# A nanobody against a Photobacterium DUF3653 protein

The target is a DUF3653 domain-containing protein from Photobacterium.

Target sequence: MLHESFVKLFWRHFDSINQAAAWFHVRPITIKRWLDGDIDVNPMAEKLLIIRARGYLPDDTRWMGFRVDEERCIIITPEGRVFSPKELDSWALRFD

Starting nanobody, numbered sequentially along the chain: EVQLVESGGGLVQAGGSLRLSCVASGITVSDSALAWYRQPPGNERDWVATIYKGITVYADSVKGRFTVSRDNAKNTLYLQMNSLEPEDTATYYCWDQFNGIWGQGTLVTVSS

The predicted pose of the binder on its target:
């Protein structure tokens, strides 16, 4: 992807350099070099960020528009409705 | 010793505008990845926007209404908030994404 697109996607998903470095299993300086454009982003790291941004959902059209928010532990529908794992596991909540 | 001090919060009517300031010390704003976050009353902290080396990125909920800028001579980060809605009511924080430092926050209340 384009460098600017990577930087924008990166900051939407990480709060700090150290958080990202831990997640990618790279050194903080490597993250900074990617963000500065000093080196090309590792293609595997780029793919991992895209998969994370999709919420680890399958690349299938039936999942189009669905998102997972890891920090809030919710799934979000294309219409913006949110469900927790507990809500999804509760059969009665889906019919109330 | 990095310090971030927010100011400019207050009470504003819906549809109004407000500009927040974050004065930094111990870092240079032009060399830093700085962000605005907000915490609505009784809710979790939400990311608002980040600026790094001229690249800005905004949360979808504020895109087109909020603008981040900086004044390098004053070492200050700004958040210009336009078309304010009651849902924008929150304590707004400045965050240094390299050093992991929060400011103390400034309260914005948007009345209907």
């Amino acid at each position: 992807m384009l460098h600017e697109s990577f930087v924008k996607l990166f900051w939407r998903h990480f709060d700090s350099i150290n958080q990202a470095a831990a997640w990618f299993h790279v050194r903080p300086i490597t993250i900074k070099r990617w963000l500065d454009g000093d080196i090309d982003v590792n293609p595997m790291a780029e793919k991992l960020l895209i998969i994370r941004a999709r919420g680890y959902l399958p690349d299938d059209t039936r999942w189009m528009g669905f998102r997972v928010d890891e920090e809030r532990c919710i799934i979000i529908t294309p219409e913006g409705r949110v469900f927790s794992p507990k809500e999804l596991d509760s059969w009665a909540l889906r019919f109330d | 010793e990095v310090q971030l001090v927010e100011s400019g919060g207050g009470l504003v009517q819906a549809g109004g505008s407000l500009r927040l300031s974050c004065v930094a010390s111990g870092i240079t704003v032009s060399d830093s990845a700085l962000a605005w976050y907000r915490q609505p009353p009784g809710n979790e902290r939400d990311w608002v926007a980040t600026i790094y080396k001229g690249i800005t990125v905004y949360a979808d909920s504020v895109k087109g209404r909020f603008t981040v800028s900086r004044d390098n001579a004053k070492n200050t980060l700004y958040l210009q908030m336009n078309s304010l809605e009651p849902e924008d009511t929150a304590t707004y924080y400045c965050w240094d994404q390299f050093n992991g430092i929060w400011g103390q926050g400034t309260l914005v209340t948007v009345s209907s």

All structures and outcomes described here are computed predictions, and none comes from an experiment.

## Side chains in CDR2 and CDR3

The first mutant carries Val57→Tyr in the binder's CDR2, and it ranks worse than its parent, the starting design. Valine lies against Lys8 and Arg12 on a target helix, where a compact hydrocarbon can meet the nonpolar stems of two charged side chains. With tyrosine, no reliable binding arrangement emerges. The ring may be awkward to fit in the space that valine occupies.

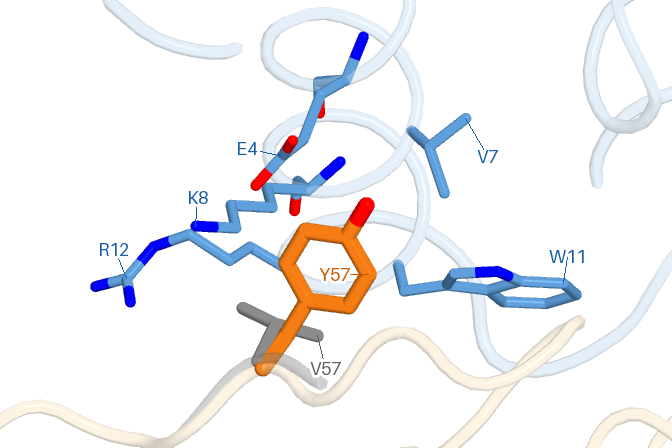
Val57→Tyr laid onto the parent's pose near Lys8, Trp11 and Arg12, with the old side chain in gray, the new one in orange and target residues in blue. Throughout, dashed lines are the polar contacts of just the one model drawn; the text counts only contacts that most of the models share.

Phe98→Tyr, in CDR3, ranks about the same as the parent. Phenylalanine touches the target's Trp11, Ile17 and Lys32. Tyrosine keeps the last two and gives up Trp11, which the binder's Tyr52 now reaches. The added hydroxyl finds no steady hydrogen-bond partner, and the parent keeps phenylalanine.

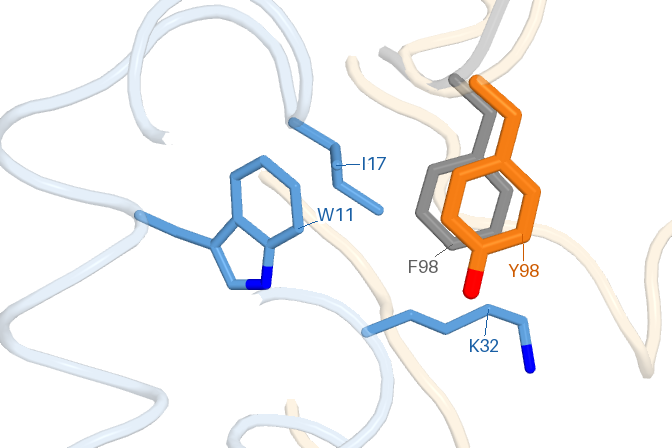
Phe98→Tyr beside the target's Trp11, Ile17 and Lys32.

With Gly100→Glu, also in CDR3, the design ranks better. Glycine makes no lasting contact, whereas glutamate rests against the target's Ser16 and Asn18 and forms hydrogen bonds to both. A carboxylate is a good acceptor for hydroxyl and amide groups, and these bonds probably outweigh the accompanying loss of contact between the binder's Phe98 and the target's Trp11. This mutant becomes the parent.

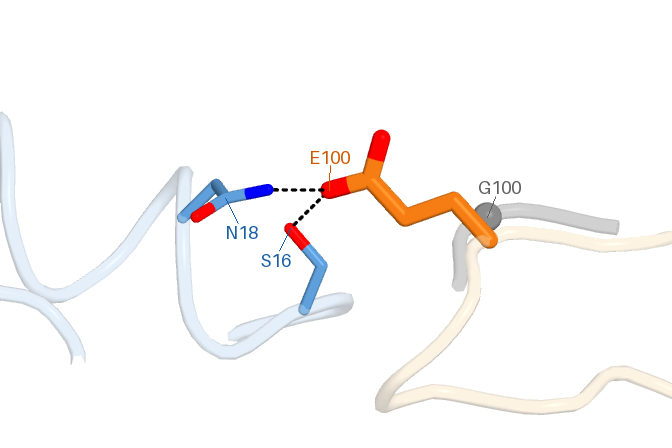
Gly100→Glu with the target's Ser16 and Asn18.

Tyr52→Ile in CDR2 ranks far worse. Tyrosine does two jobs here, leaning on the target's Leu35 and forming a hydrogen bond to its Asp36. Isoleucine is hydrophobic but shorter, with no polar tip, and the mutant cannot be placed on the target with confidence. The loss of both the ring and its hydroxyl is the likely cause.

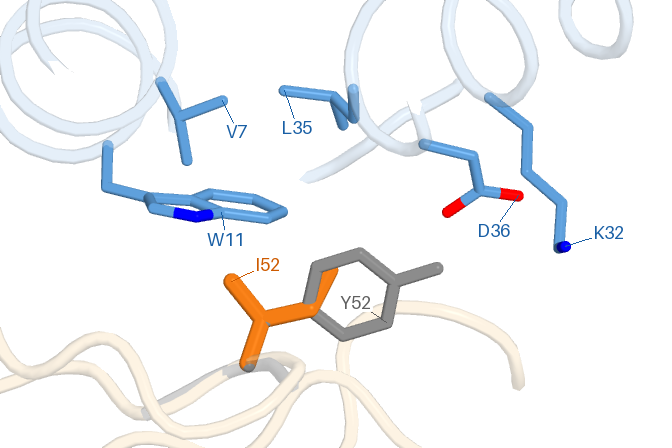
Tyr52→Ile superimposed on the parent's pose, near the target's Trp11, Leu35 and Asp36.

The nearby change Gly54→His leaves the ranking essentially level. Neither residue touches the target consistently, so the imidazole appears to have little to offer. A hydrogen bond forms elsewhere, from the binder's Gln97 to the backbone of the target's Ser16, but brings no clear benefit. Glycine stays.

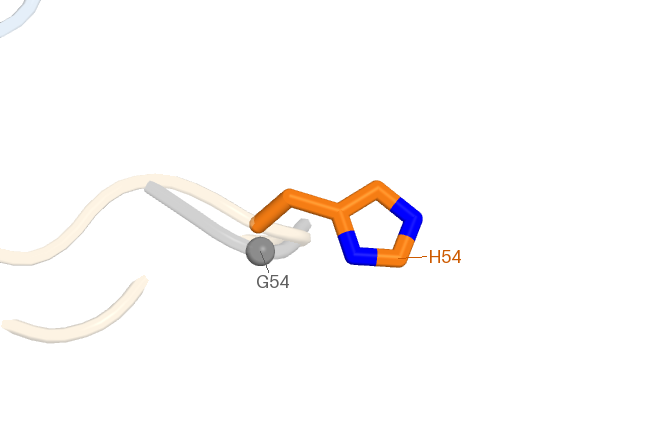
Gly54→His, with no target residue close enough to be drawn.

A mutant combining Val57→Gln, Trp95→Asn and Phe98→Ile ranks worse than the parent. Gln57 bonds to the backbone of the target's Lys8 and still touches Lys8 and Arg12, but lacks the contact with Trp11 that valine makes in this parent. Asn95 only grazes the target's Asp15, losing tryptophan's hydrogen bond to that residue's backbone. Ile98 preserves the contacts with the target's Ile17 and Lys32, while the binder's Glu100 loses its bond to Ser16. The weakened contacts around this target loop may matter, although no single change can be blamed.

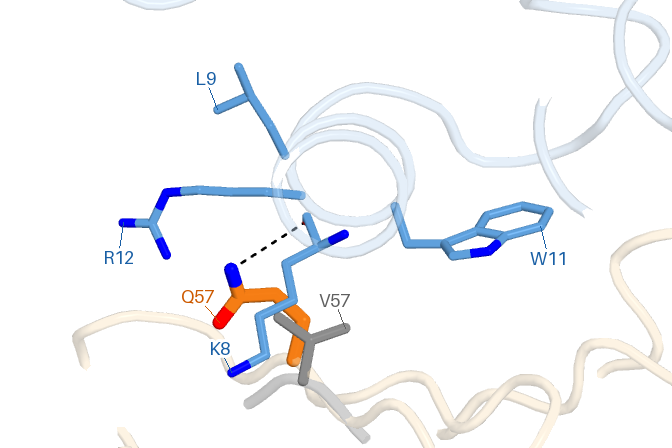
Val57→Gln among the target's Lys8, Leu9, Trp11 and Arg12.

## The patch around the target's Leu35 and Asp36

Tyr52→Asn ranks far worse, and yields no dependable model of the complex. Asparagine can donate a hydrogen bond, as tyrosine does, but its amide sits much closer to the backbone. It probably cannot both reach the target's Asp36 and cover Leu35, which suggests that polarity alone is insufficient.

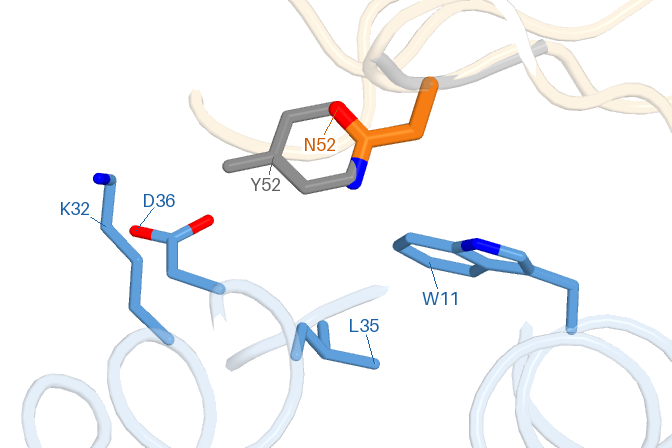
Tyr52→Asn placed on the parent's pose, with the target's Trp11, Lys32, Leu35 and Asp36.

The Tyr52→Pro mutant also ranks far worse than the parent, again without a settled position on the target. Proline offers neither an aromatic face for the target's Leu35 nor a donor for Asp36. It may also constrain the CDR2 backbone, though the missing side chain would be explanation enough.

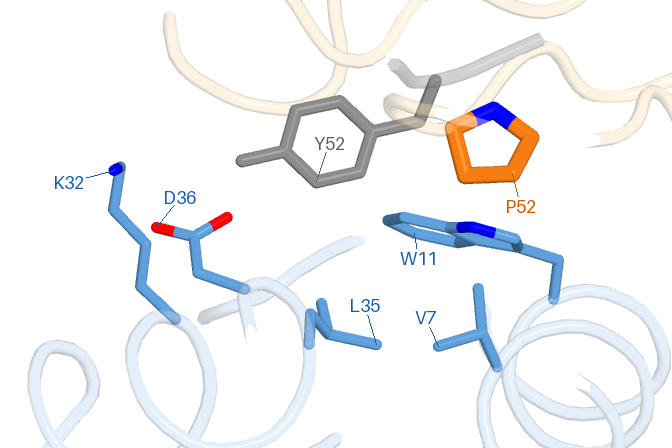
Tyr52→Pro overlaid on the parent's pose near the target's Trp11, Leu35 and Asp36.

## Around the target's Trp11 and the loop at Asp15 and Ser16

Gln97→Val in CDR3 ranks better and becomes the new parent. In the outgoing parent, glutamine only rests against the target's Trp11, with none of the hydrogen bonds it made in the starting design. Valine keeps that contact and adds one with the target's Ser16, so shedding an unpaired amide may be an advantage. Elsewhere, the binder's Tyr52 loses touch with the target's Leu35, and the binder's Lys63 is no longer close to the like-charged target Arg12. That relief could also contribute.

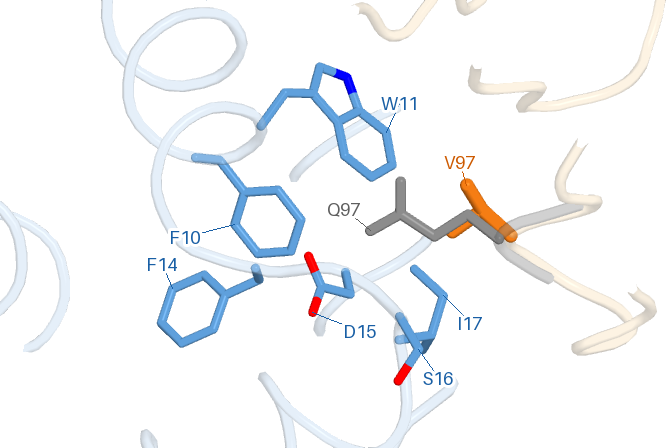
Gln97→Val beside the target's Trp11, Asp15, Ser16 and Ile17.

Asp31→Glu, Ser32→Thr and Val97→Gly together rank better than the valine parent, and all three are carried forward. The two CDR1 positions have no regular contact with the target before or after. Gly97 gives up valine's contacts with the target's Trp11 and Ser16 but makes a main-chain hydrogen bond with the backbone of Ile17.

The surrounding interface shifts as well. The binder's Tyr52 regains the target's Leu35 and its Trp95 settles against Asp15, while its Val57 leaves Trp11 and its Lys53 comes near the like-charged target Lys32. The backbone pairing is a plausible source of the improvement, but its effect cannot be separated from those of the CDR1 changes.

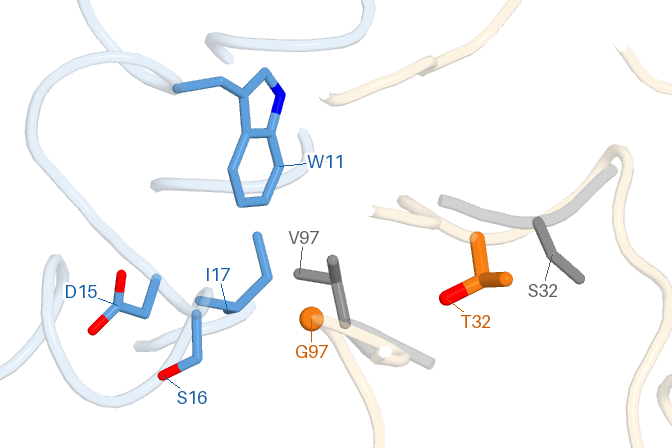
Val97→Gly and Ser32→Thr, shown with the target's Trp11, Asp15, Ser16 and Ile17.

The combination of Ile55→Arg, Val57→Tyr and Gly97→His ranks worse. Arg55 forms a salt bridge with the target's Glu4 but abandons isoleucine's contacts with Val7 and Lys8. Tyr57 also bonds to Glu4, and lies against the target's Val7, Lys8 and Trp11 while leaving Arg12. His97 keeps the backbone pairing with the target's Ile17, touches Trp11 and Asp15, and bonds to the Asp15 backbone.

These additions come with losses. The binder's Tyr58 drops its backbone hydrogen bond to the target's Arg12, Tyr52 parts from Leu35, and Phe98 parts from Trp11, which it touches again in this parent. The binder's Lys63 also approaches the target's Lys8, another positive charge. The larger side chains seem to disturb the fit, consistent with the earlier result for Val57→Tyr alone.

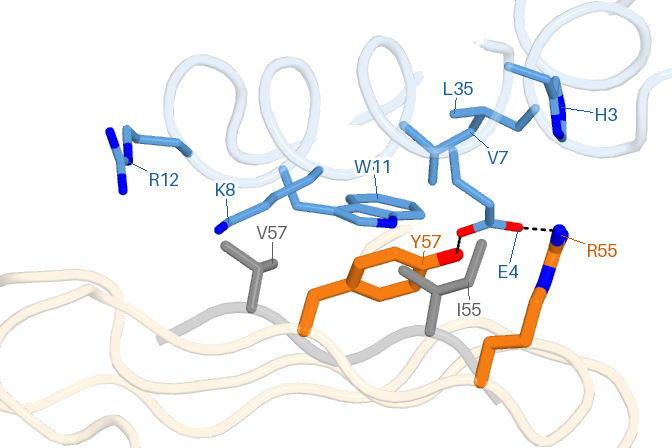
Val57→Tyr and Ile55→Arg near the target's Glu4, Val7, Lys8, Trp11 and Arg12.

## CDR2 and its neighbors against the target helices

Tyr52→Phe, Thr56→Val and Val57→Ile give a mutant that ranks worse than the parent. Phe52 keeps the ring's contacts with the target's Trp11 and Leu35 and adds Val7, but has no hydroxyl for Asp36. Val56 loses threonine's faint contact with the target's Lys8, and Ile57 adds Trp11 to valine's partners. The salt bridge between the binder's Asp60 and the target's Arg12 also disappears. Added nonpolar contact apparently fails to replace the lost polar bonds, although the three changes share the result.

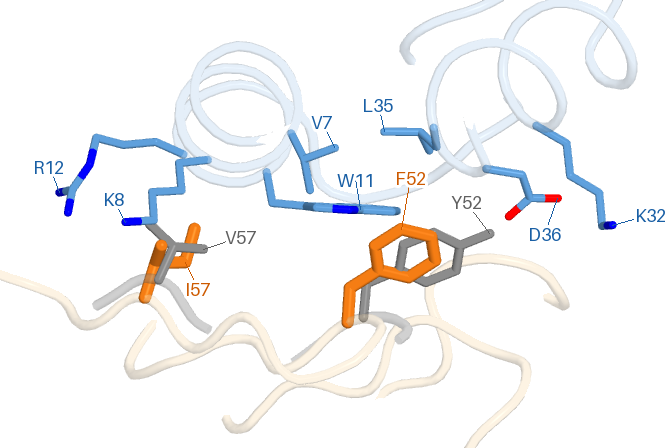
Tyr52→Phe and Val57→Ile with the target's Lys8, Trp11, Arg12, Leu35 and Asp36.

The ranking is far worse for Ala33→Ile, Lys53→His and Trp95→Ile, which together leave no credible docked structure. In the parent, Ala33 lies against the target's Trp11, Lys53 forms a salt bridge with Asp36, and Trp95 bonds to the Asp15 backbone. Isoleucine may crowd the first site, a mostly neutral histidine would weaken the second, and isoleucine has no side-chain donor for the third. Any of these could contribute.

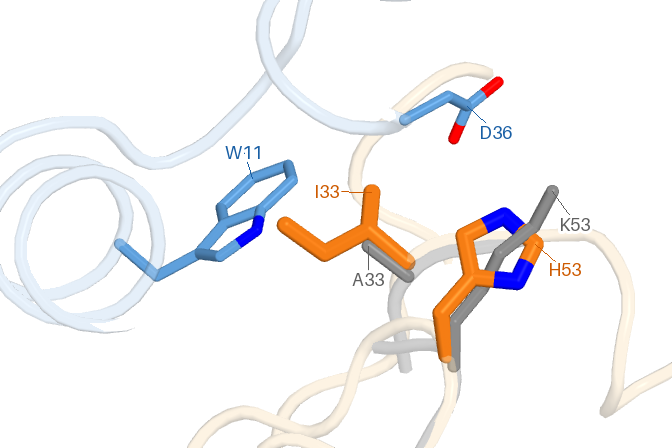
Ala33→Ile and Lys53→His laid onto the parent's pose beside the target's Trp11 and Asp36.

Ile55→Thr makes no appreciable difference to the ranking. Threonine, branched like isoleucine, still meets the target's Val7 and Lys8 but no longer reaches Glu4. The binder's Trp95 also stops resting against the target's Asp15. Neither lost contact seems essential, and the parent retains isoleucine.

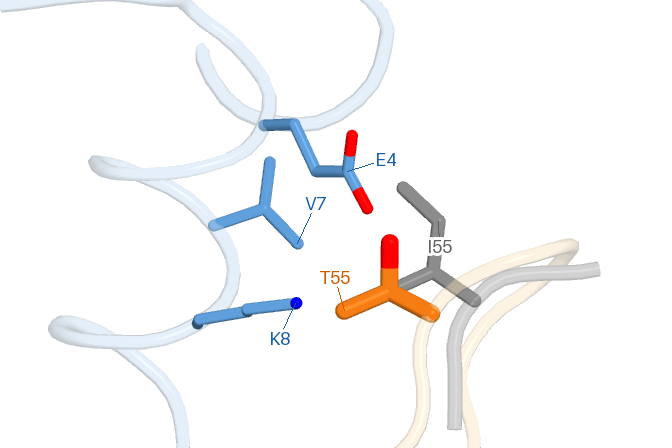
Ile55→Thr beside the target's Glu4, Val7 and Lys8.

## Contacts flanking the target's Trp11

Gly97→Lys ranks about level with the parent and is not adopted. Lysine preserves the main-chain pairing with the target's Ile17, lies along Trp11 and Asp15, and bonds to the backbone of Trp11 and Phe14. The binder's Trp95 meanwhile loses its packing against Asp15. There is evidently room for a long side chain, but its extra bonds may only repay the cost of ordering and partly burying it.

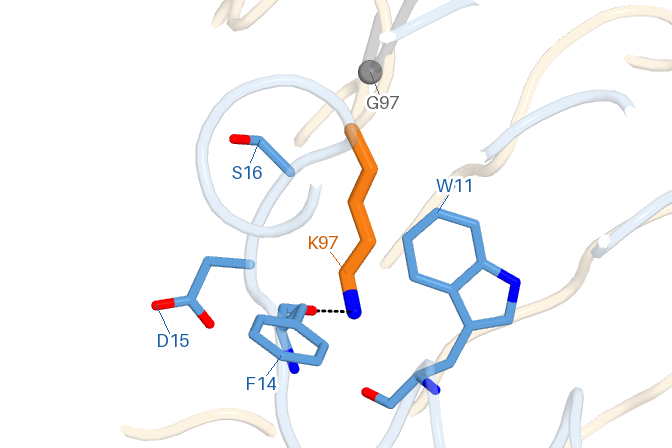
Gly97→Lys with the target's Trp11, Phe14, Asp15 and Ser16.

A mutant with Thr50→Ala, Tyr52→Met and Lys53→Asp ranks far worse, and no trustworthy complex is obtained. Alanine shortens a side chain that touches the target's Trp11, methionine removes the ring and hydroxyl, and aspartate puts a negative charge where lysine paired with the target's Asp36. Losing both partners of Asp36 is a likely difficulty, though the changes are not tested separately.

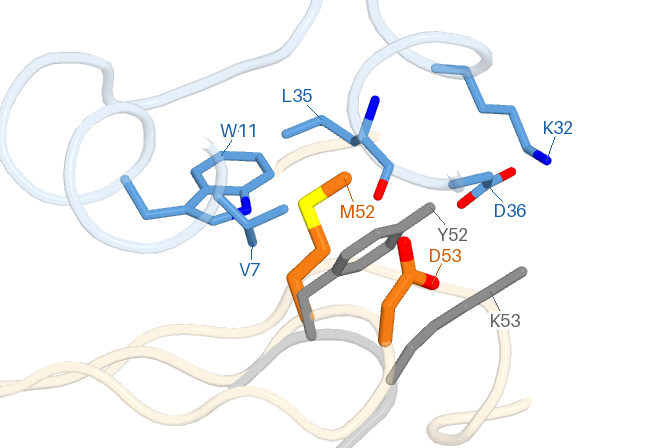
Tyr52→Met and Lys53→Asp superimposed on the parent's pose near the target's Trp11, Lys32, Leu35 and Asp36.

On its own, Tyr52→Asp ranks far worse than the parent. Tyrosine's contacts with the target's Trp11, Leu35 and Asp36 give way to a model with no well-defined placement. A short carboxylate covers little nonpolar surface and might be repelled by Asp36. Since neutral replacements fare as badly, however, the missing tyrosine is probably the main problem.

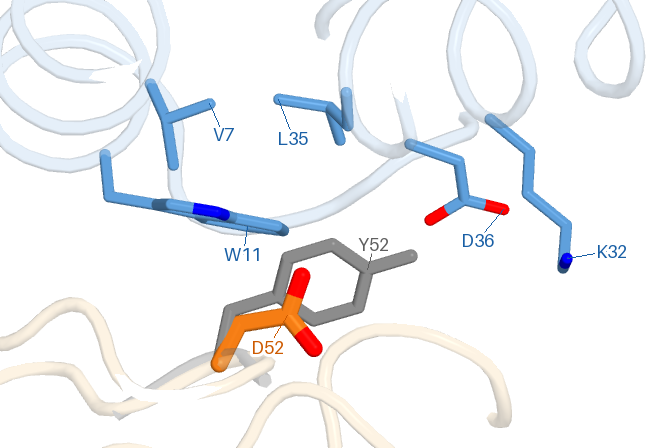
Tyr52→Asp overlaid on the parent's pose with the target's Trp11, Leu35 and Asp36.

## The target's polar stretch from Asp15 to Asn18

Thr50→Gln, Tyr58→Asn and Trp95→Asn together rank far worse. Gln50 still touches the target's Trp11, and Asn58 keeps the backbone hydrogen bond to Arg12. The visible loss is at Asn95, which merely brushes the target's Asp15, whereas tryptophan rests on it and bonds to its backbone. This echoes the earlier mutant containing Asn95, but the contacts alone do not account for so large a drop.

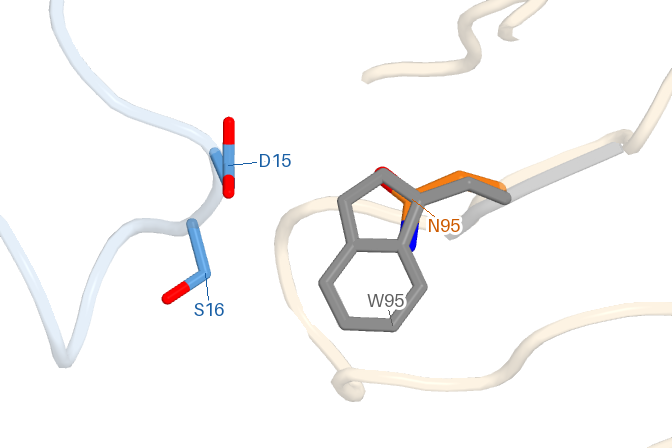
Trp95→Asn beside the target's Asp15 and Ser16.

With Glu100→Leu, the design ranks worse and the parent stands. Leucine cannot make glutamate's hydrogen bonds to the target's Ser16 and Asn18, and hardly meets either residue. The binder's Trp95 also loses its packing on the target's Asp15. Taken with the result for glycine, this suggests that the site rewards hydrogen bonding more than bulk.

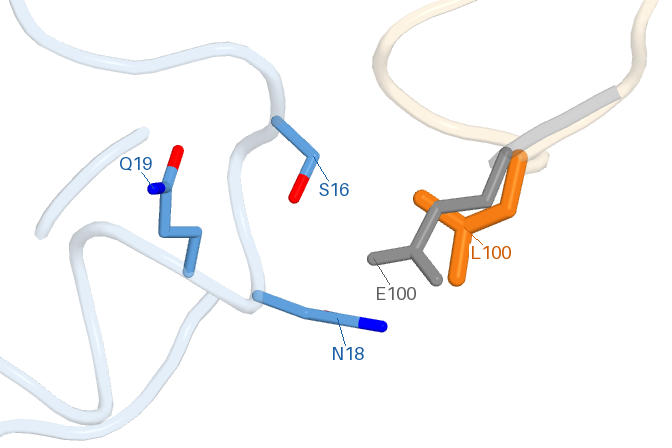
Glu100→Leu near the target's Ser16, Asn18 and Gln19.

## The complex as a whole

The best design is the parent carrying Asp31→Glu, Ser32→Thr, Gln97→Gly and Gly100→Glu. It ranks far better than the starting nanobody, and its interface is predicted with moderate confidence.

Final sequence: EVQLVESGGGLVQAGGSLRLSCVASGITVSETALAWYRQPPGNERDWVATIYKGITVYADSVKGRFTVSRDNAKNTLYLQMNSLEPEDTATYYCWDGFNEIWGQGTLVTVSS

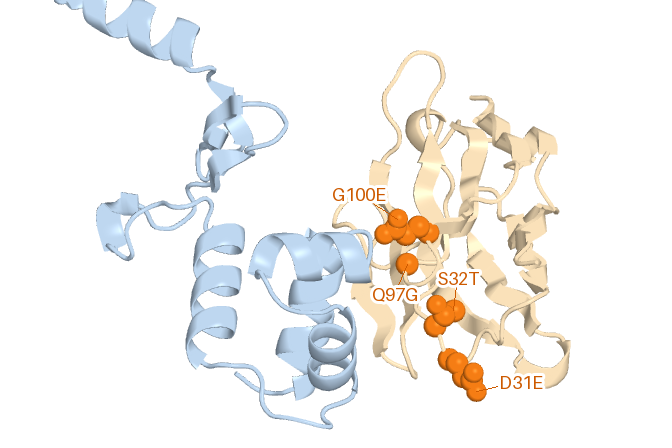
The whole final complex, with the target in pale blue, the binder in pale orange and the side chains that differ from the start as orange spheres.

## What the target asks of a binder

The predictions most clearly favor tyrosine at binder position 52, with its ring against the target's Trp11 and Leu35 and its hydroxyl on Asp36, which also pairs with the binder's Lys53. The binder's Ala33, Thr50 and Phe98 complete the surroundings of Trp11, and tyrosine is tolerated at 98. Along the target's Val7, Lys8 and Arg12, compact branched residues are favored: valine at 57, and isoleucine or threonine at 55. The modelled interface also holds Arg12 with the binder's Trp47, Asp60 and Tyr58 backbone.

The target's stretch from Asp15 to Asn18 calls for hydrogen-bond partners. The binder's Tyr37 and Trp95 engage Asp15, the main chain at 97 pairs with Ile17, and glutamate at 100 serves Ser16 and Asn18. Position 97 is permissive, accepting glycine or lysine about equally.

The predictions disfavor replacing Tyr52, putting tyrosine at 57, or leaving position 100 without a polar side chain. Replacing Lys53 or Trp95 also looks risky, although that evidence comes only from combined changes.